# Mutations in a minibinder against a putative nitrate reductase

The target is a putative membrane-bound nitrate reductase from Actinomycetes, possibly a single domain of it.

Target sequence: MLEDRSMRELLGPVAAVALIAQLNPDLPAPRIEFAPIHHDNGEYSAGVRLLMYKPEDGVYERWAHLIGSSDPDSHTDPTPTPQGNLCRRTYGDYADIPVEAVAYVPRAVAQVPPAANHWALALKEPAA

Starting binder sequence: GLSPEELEERAEEAMKKFSPEEQELHKSNPNFREKFLKVLAKYADTGTSLAEILLEVLLQMEEEERKKQ

This is the structural model for those sequences.
């Protein structure tokens, strides 16, 4: 009858989101999930997951800095998603509440030779 | 209860949980520290999270600012 997760355990995470909003009113709002967040020791605790789909330049880094992450790409998956996006990921804390920040950013890989014009395309590969 | 020195020590440790930019913002507001110490003393050892304490502080400061207008 002592359940591991209850609405009371959400008070900290909810307060952390409210606090961030109060102090950073102009920061673009991500999708926010309240979820168990992974720790380096393999345990999970109630926290906040921030999901950013194609955020504007600098927004993901701002979130990473806000939560005290030392490396915004500490858990970035090098394999693109099926849609061709890079999944950037990092972990931190805000007011002692664990936070996971995730951003799906376009990974435009310039491996397709760029075309100069139609006759040049027949004679050479596009520049990177 | 905690002594004033113990409360200040806890407050300093807690402020390290913010980003450096937010720490600087809070240091530049002289009313924040006083309010934070009072709220921390009220909720110390009650199981109340730091995030909840800080939100209460900001709400109280907002209310005081409104009354000045």
């Amino acid at each position: 009858m002592l359940e591991d997760r209850s609405m009371r355990e959400l008070l900290g995470p909810v307060a952390a989101v409210a606090l961030i909003a109060q102090l950073n009113p102009d920061l673009p709002a991500p999708r926010i999930e309240f979820a168990p967040i992974h720790h380096d020791n393999g345990e999970y605790s109630a926290g906040v997951r921030l999901l950013m789909y194609k955020p504007e330049d600098g927004v993901y880094e701002r979130w990473a800095h806000l939560i005290g992450s030392s490396d915004p790409d500490s858990h970035t998956d090098p394999t693109p998603t099926p849609q061709g996006n890079l999944c950037r990921r990092t972990y931190g804390d805000y007011a002692d509440i664990p936070v996971e920040a995730v951003a799906y950013v376009p990974r435009a890989v310039a491996q397709v030779p760029p075309a100069a014009n139609h006759w040049a395309l027949a004679l050479k590969e596009p520049a990177a | 209860g905690l002594s004033p020195e113990e409360l200040e020590e806890r407050a300093e440790e807690a402020m390290k949980k913010f980003s450096p930019e937010e720490q600087e913002l809070h240091k530049s507001n002289p009313n924040f520290r006083e309010k934070f110490l009072k709220v921390l003393a009220k909720y110390a050892d009650t199981g109340t999270s730091l995030a909840e304490i800080l939100l209460e502080v900001l709400l109280q400061m907002e209310e005081e600012e409104r009354k000045k207008q």

All structures and binding changes described here are computational predictions, not laboratory measurements.

## A51M

In the starting design, which is the first reference, binder A51 in helix 4 lies against target A15 and A16 and forms a backbone-to-backbone hydrogen bond with target A95. Methionine here is predicted to weaken binding. The mutant cannot be placed reliably on the target, probably because a long side chain does not fit where the backbones come so close.

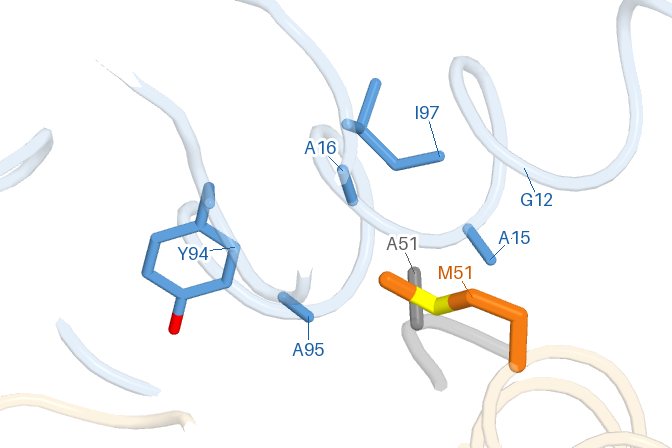
A51M, with the old side chain in gray, the new one in orange, and target G12, A15, A16, Y94, A95 and I97 in blue. Only one of the repeated predictions is pictured each time, with dashes for its possible hydrogen bonds; the discussion ignores those that don't recur across predictions.

## Q23K+E62K

Binder Q23 in helix 2 has no lasting contact with the target, while E62 in helix 4 hydrogen bonds to target Q22. Predicted affinity increases, and this mutant becomes the reference. K23 also stays off the interface and K62 only grazes target Q22, but binder S19 now meets target Y94 and binder E22 meets target L23. The gain may come from these indirect changes and cannot be assigned to either lysine alone.

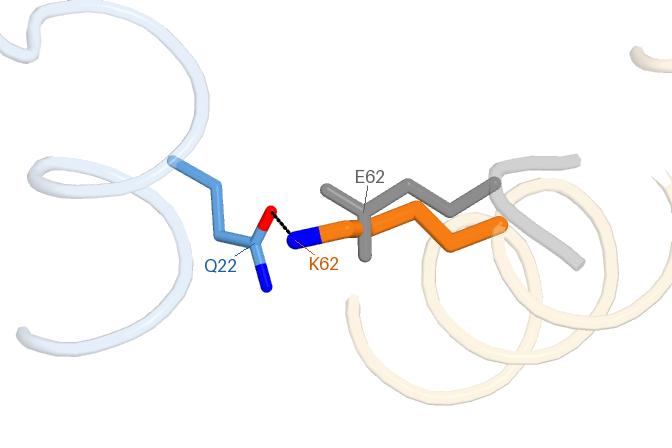
E62K beside target Q22.

## P4E

Binder P4 sits in helix 1, away from the target. With glutamate in its place, predicted binding is essentially unchanged, and the reference is kept. E4 finds no partner on the target either, which likely explains the neutral result.

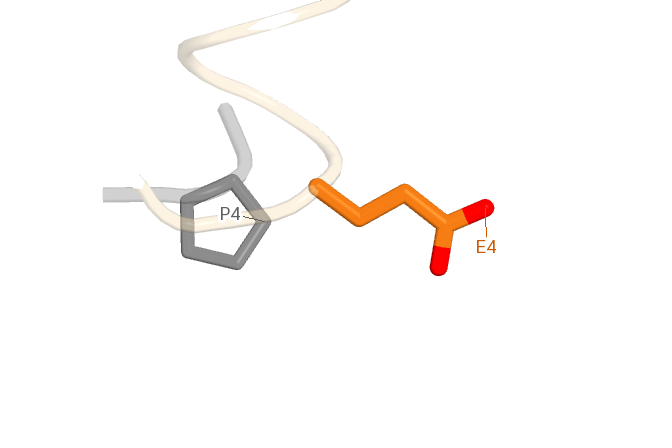
P4E, with no target residue near enough to show.

## L58N

Binder L58 in helix 4 rests against target L19 and L23. Asparagine leaves predicted affinity about the same and is not carried forward. N58 still touches target L19 and hydrogen bonds to target Q22, while several contacts shift elsewhere. The new bond may offset the lost nonpolar contact.

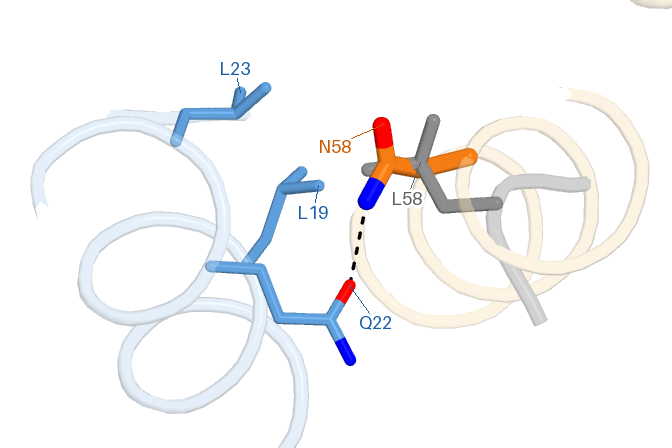
L58N with target L19, Q22 and L23.

## E52A

Binder E52 in helix 4 runs along L11, G12 and A15 of a target helix. Predicted affinity decreases sharply with alanine. No dependable binding mode remains, suggesting that a methyl group is too short to cover this surface.

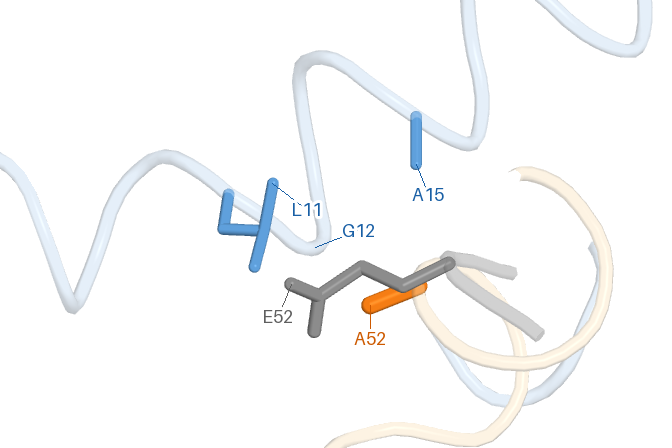
E52A facing target L11, G12 and A15.

## E52Q

The same glutamate, lying over target L11, G12 and A15, becomes glutamine, which is similar in size but uncharged. Predicted binding is weaker, though the loss is smaller than with alanine. Q52 touches the same residues, so the contacts do not explain the decrease. Length seems to supply part of what glutamate offers, and charge may supply the rest.

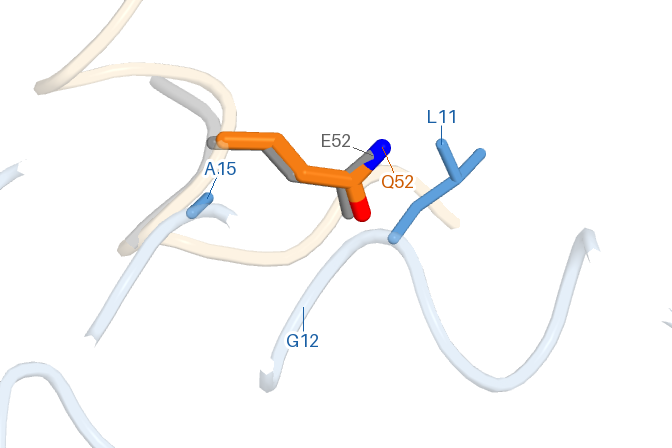
E52Q alongside target L11, G12 and A15.

## S49T+E52P

Binder S49, in the loop before helix 4, brushes target G12 and I97, and E52 covers target L11, G12 and A15. The pair of mutations is predicted to weaken binding greatly. The binder's position becomes uncertain. Proline removes the long side chain and could alter the start of the helix, although threonine may also contribute.

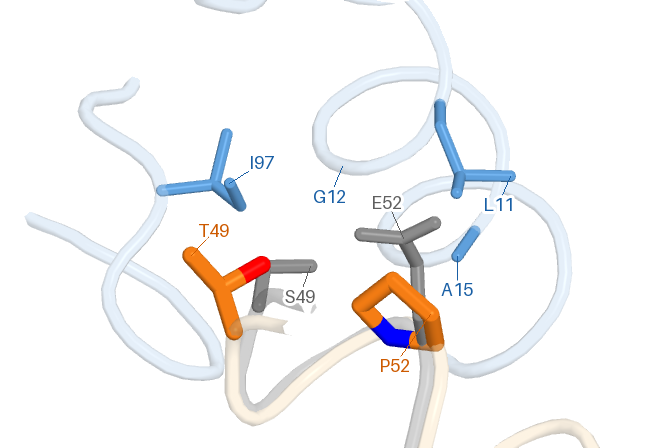
S49T+E52P with target L11, G12, A15 and I97.

## A51G+E52D

Both mutations shorten side chains in helix 4, where A51 meets target A15, A16 and the A95 backbone, and E52 meets target L11, G12 and A15. Predicted binding is much weaker, and the complex is poorly defined. Reduced surface contact and the flexibility of glycine are plausible causes that this mutant cannot separate.

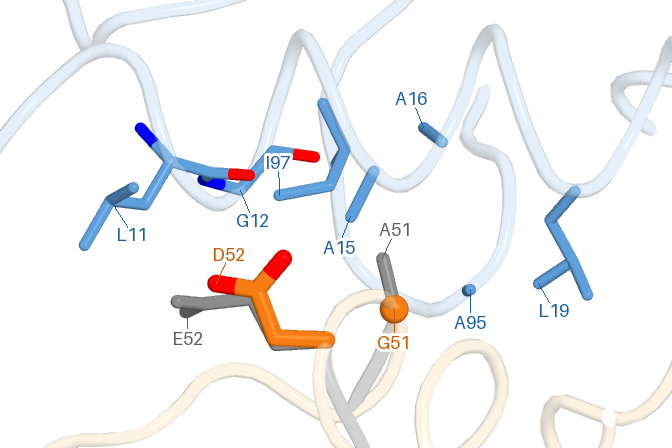
A51G+E52D overlaid on the reference pose, with target L11, G12, A15, A16, L19, A95 and I97.

## K17W+S49T

Binder K17 in helix 1 forms a salt bridge with target D96, and loop residue S49 lightly contacts target G12 and I97. Predicted affinity decreases steeply. The mutant has no well-supported placement. Tryptophan cannot keep the salt bridge, which is a likely cause, but S49T is not tested alone and may share responsibility.

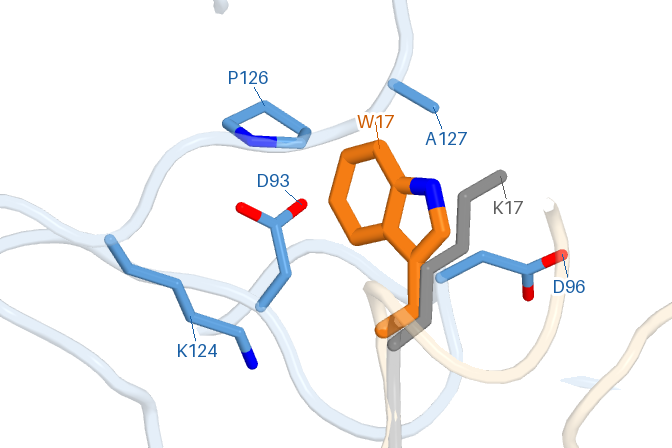
K17W near target D93, D96, K124, P126 and A127.

## L59I

Binder L59 in helix 4 only just reaches target Q22. Isoleucine makes no appreciable difference to predicted binding, so leucine stays. I59 has no persistent target contact, implying that the original one matters little.

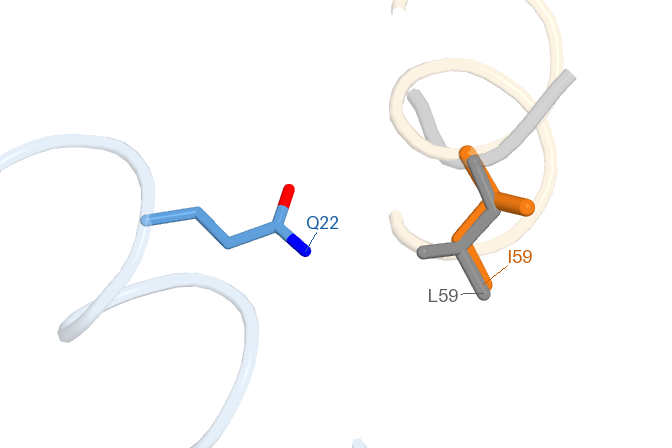
L59I next to target Q22.

## L50Y+A51F

At the start of helix 4, binder L50 leans on target A95, while A51 bonds to that residue's backbone and touches target A15 and A16. Aromatic rings at both positions are predicted to weaken binding substantially. No reliable complex emerges. Crowding at position 51 would agree with A51M, though the effect of tyrosine is not isolated.

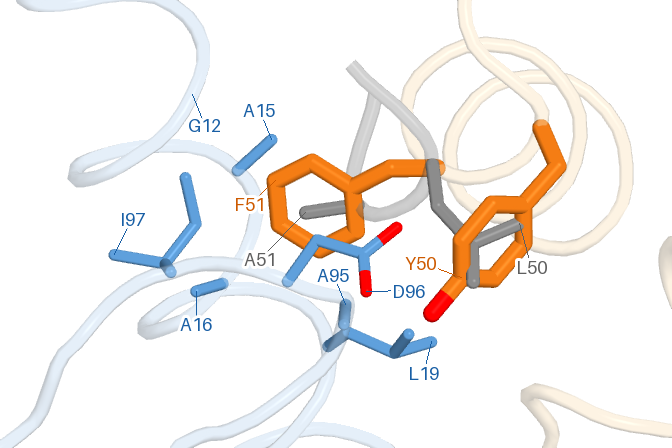
L50Y+A51F among target G12, A15, A16, L19, A95, D96 and I97.

## L50G

This mutation removes the binder leucine side chain that contacts target A95. Predicted binding is far weaker, and the binder no longer docks convincingly. Glycine gives up the nonpolar contact and may also loosen the helical turn that presents binder A51 to the target backbone.

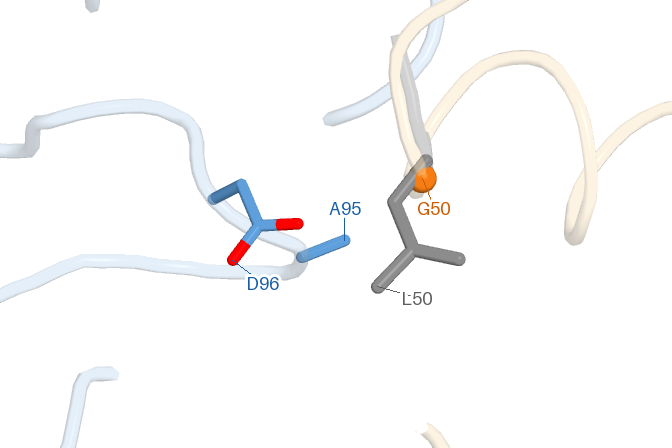
L50G opposite target A95 and D96.

## E22L

In the reference, binder E22 in helix 2 touches target L23 and hydrogen bonds to target Y94. Predicted affinity increases greatly with leucine, and this mutant becomes the reference. L22 nestles against both target residues, and neighboring binder E21 now lies against target Y94 and hydrogen bonds to it and to target N24. Leucine probably suits this largely nonpolar patch better than a carboxylate, which is costly to remove from water, while E21 takes over the polar role.

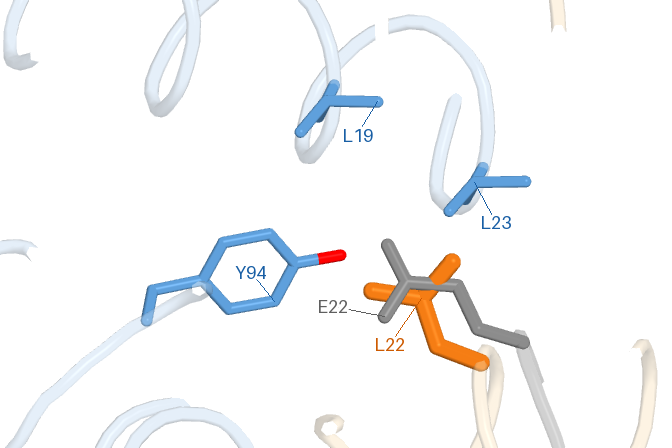
E22L with target L19, L23 and Y94.

## E21F

Binder E21 in helix 2 contacts target L23 and Y94, with hydrogen bonds to target N24 and Y94. Phenylalanine causes a large decrease in predicted affinity. F21 retains only target L23. Binder S19 also loses its hydrogen bond to target Y94, binder L22 its contact with that tyrosine, and binder P20 its contact with target H65. The glutamate's bonds appear to hold this whole segment in position.

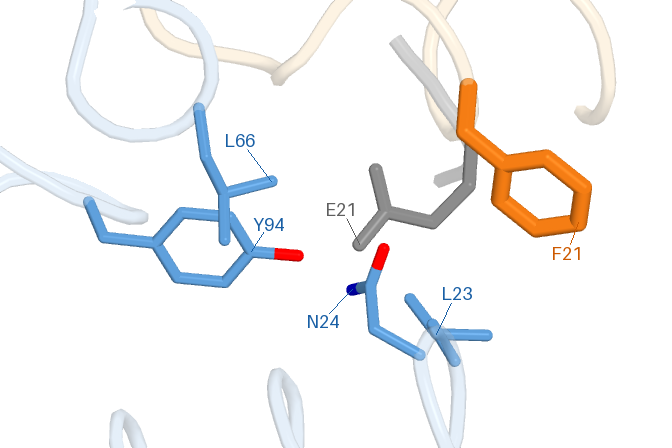
E21F amid target L23, N24, L66 and Y94.

## A51L

Binder A51 now sits against target A15, A16 and I97, still bonded to the backbone of target A95. Leucine is predicted to weaken binding severely. As with methionine, the bound arrangement is uncertain, which supports the inference that this site has little room for more than a methyl group.

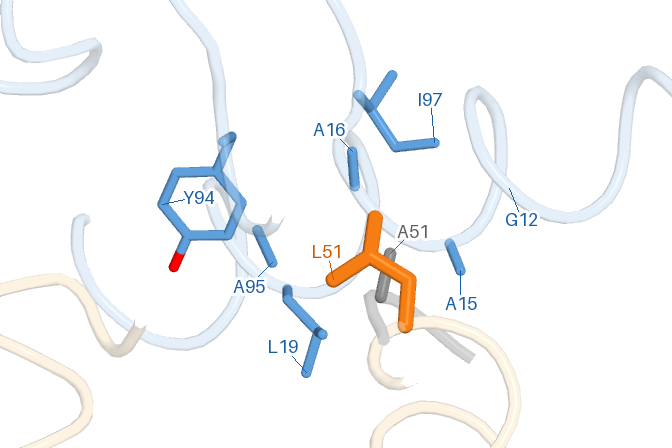
A51L with target G12, A15, A16, L19, Y94, A95 and I97.

## L50Q

Binder L50, in contact with target A95, is exchanged for a polar residue of comparable size. Predicted binding is much weaker. Q50 still touches target A95 and also reaches target D96, so lost contacts are not the explanation. Together with L50G, this suggests that the position needs nonpolar bulk.

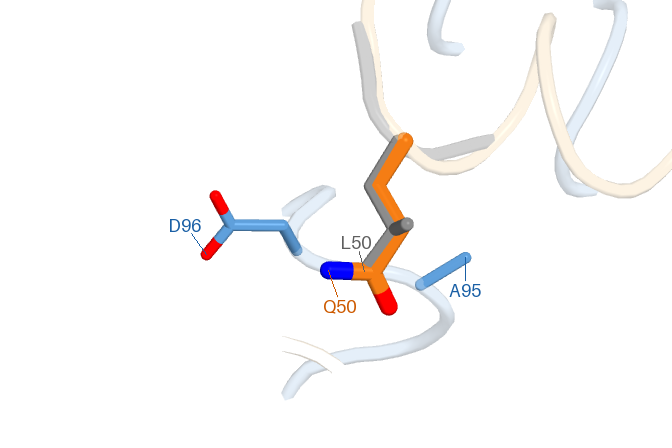
L50Q beside target A95 and D96.

## S19M+L50V

Binder S19, in the loop before helix 2, touches and hydrogen bonds to target Y94, and L50 rests on target A95. Predicted affinity decreases markedly, and the binder's placement is unreliable. Methionine lacks the serine hydroxyl, and valine is shorter than leucine and less suited to a helix. Either or both could be responsible.

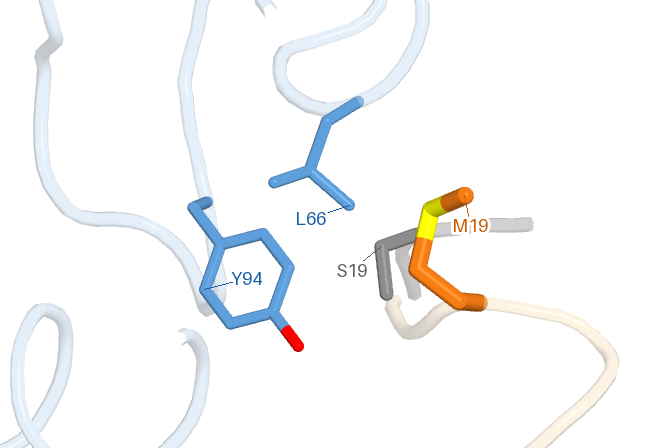
S19M near target L66 and Y94.

## K17R+L54M

Binder K17 pairs with target D96, and L54 in helix 4 lies against target L19. With arginine and methionine, predicted binding is far weaker. R17 keeps the salt bridge and M54 still meets target L19, but binder S19 loses its hydrogen bond to target Y94 and binder P20 leaves target H65. One or both new side chains may shift the binder enough to disturb that region.

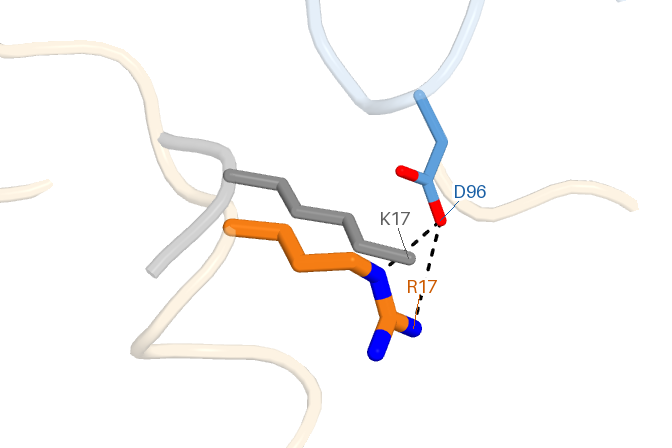
K17R with target D96.

## Final design: E22L+Q23K+E62K

The best design carries Q23K+E62K and E22L. Its interface is modelled with confidence, and its predicted binding is much stronger than that of the starting design.

Final binder sequence: GLSPEELEERAEEAMKKFSPELKELHKSNPNFREKFLKVLAKYADTGTSLAEILLEVLLQMKEEERKKQ

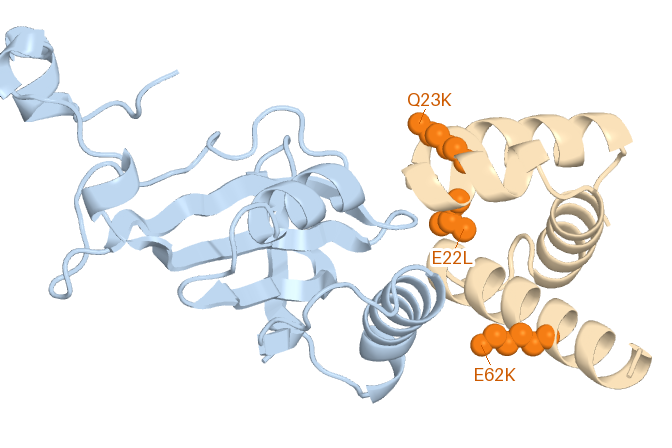
The final complex, with the target in pale blue, the binder in pale orange, and the side chains from E22L+Q23K+E62K as orange spheres.

The predictions favor a binder that lays helix 4 closely against the target helix spanning L11 to L23 and the loop at target A95. This calls for a nonpolar leucine at binder position 50, a small alanine at 51 and a long side chain at 52, preferably glutamate. Binder L54, L55 and L58 cover target A15, A18, L19 and L23, although position 58 also tolerates asparagine.

Around target L23, N24 and Y94, the predictions favor leucine at binder position 22 beside a hydrogen-bonding glutamate at 21. Binder S19 bonds to target Y94, P20 touches target H65 and K17 pairs with target D96, though their individual contributions are not isolated. The changes to avoid are bulk at binder position 51, glycine or a polar residue at 50, shortening or neutralizing 52, and an aromatic ring in place of the carboxylate at 21.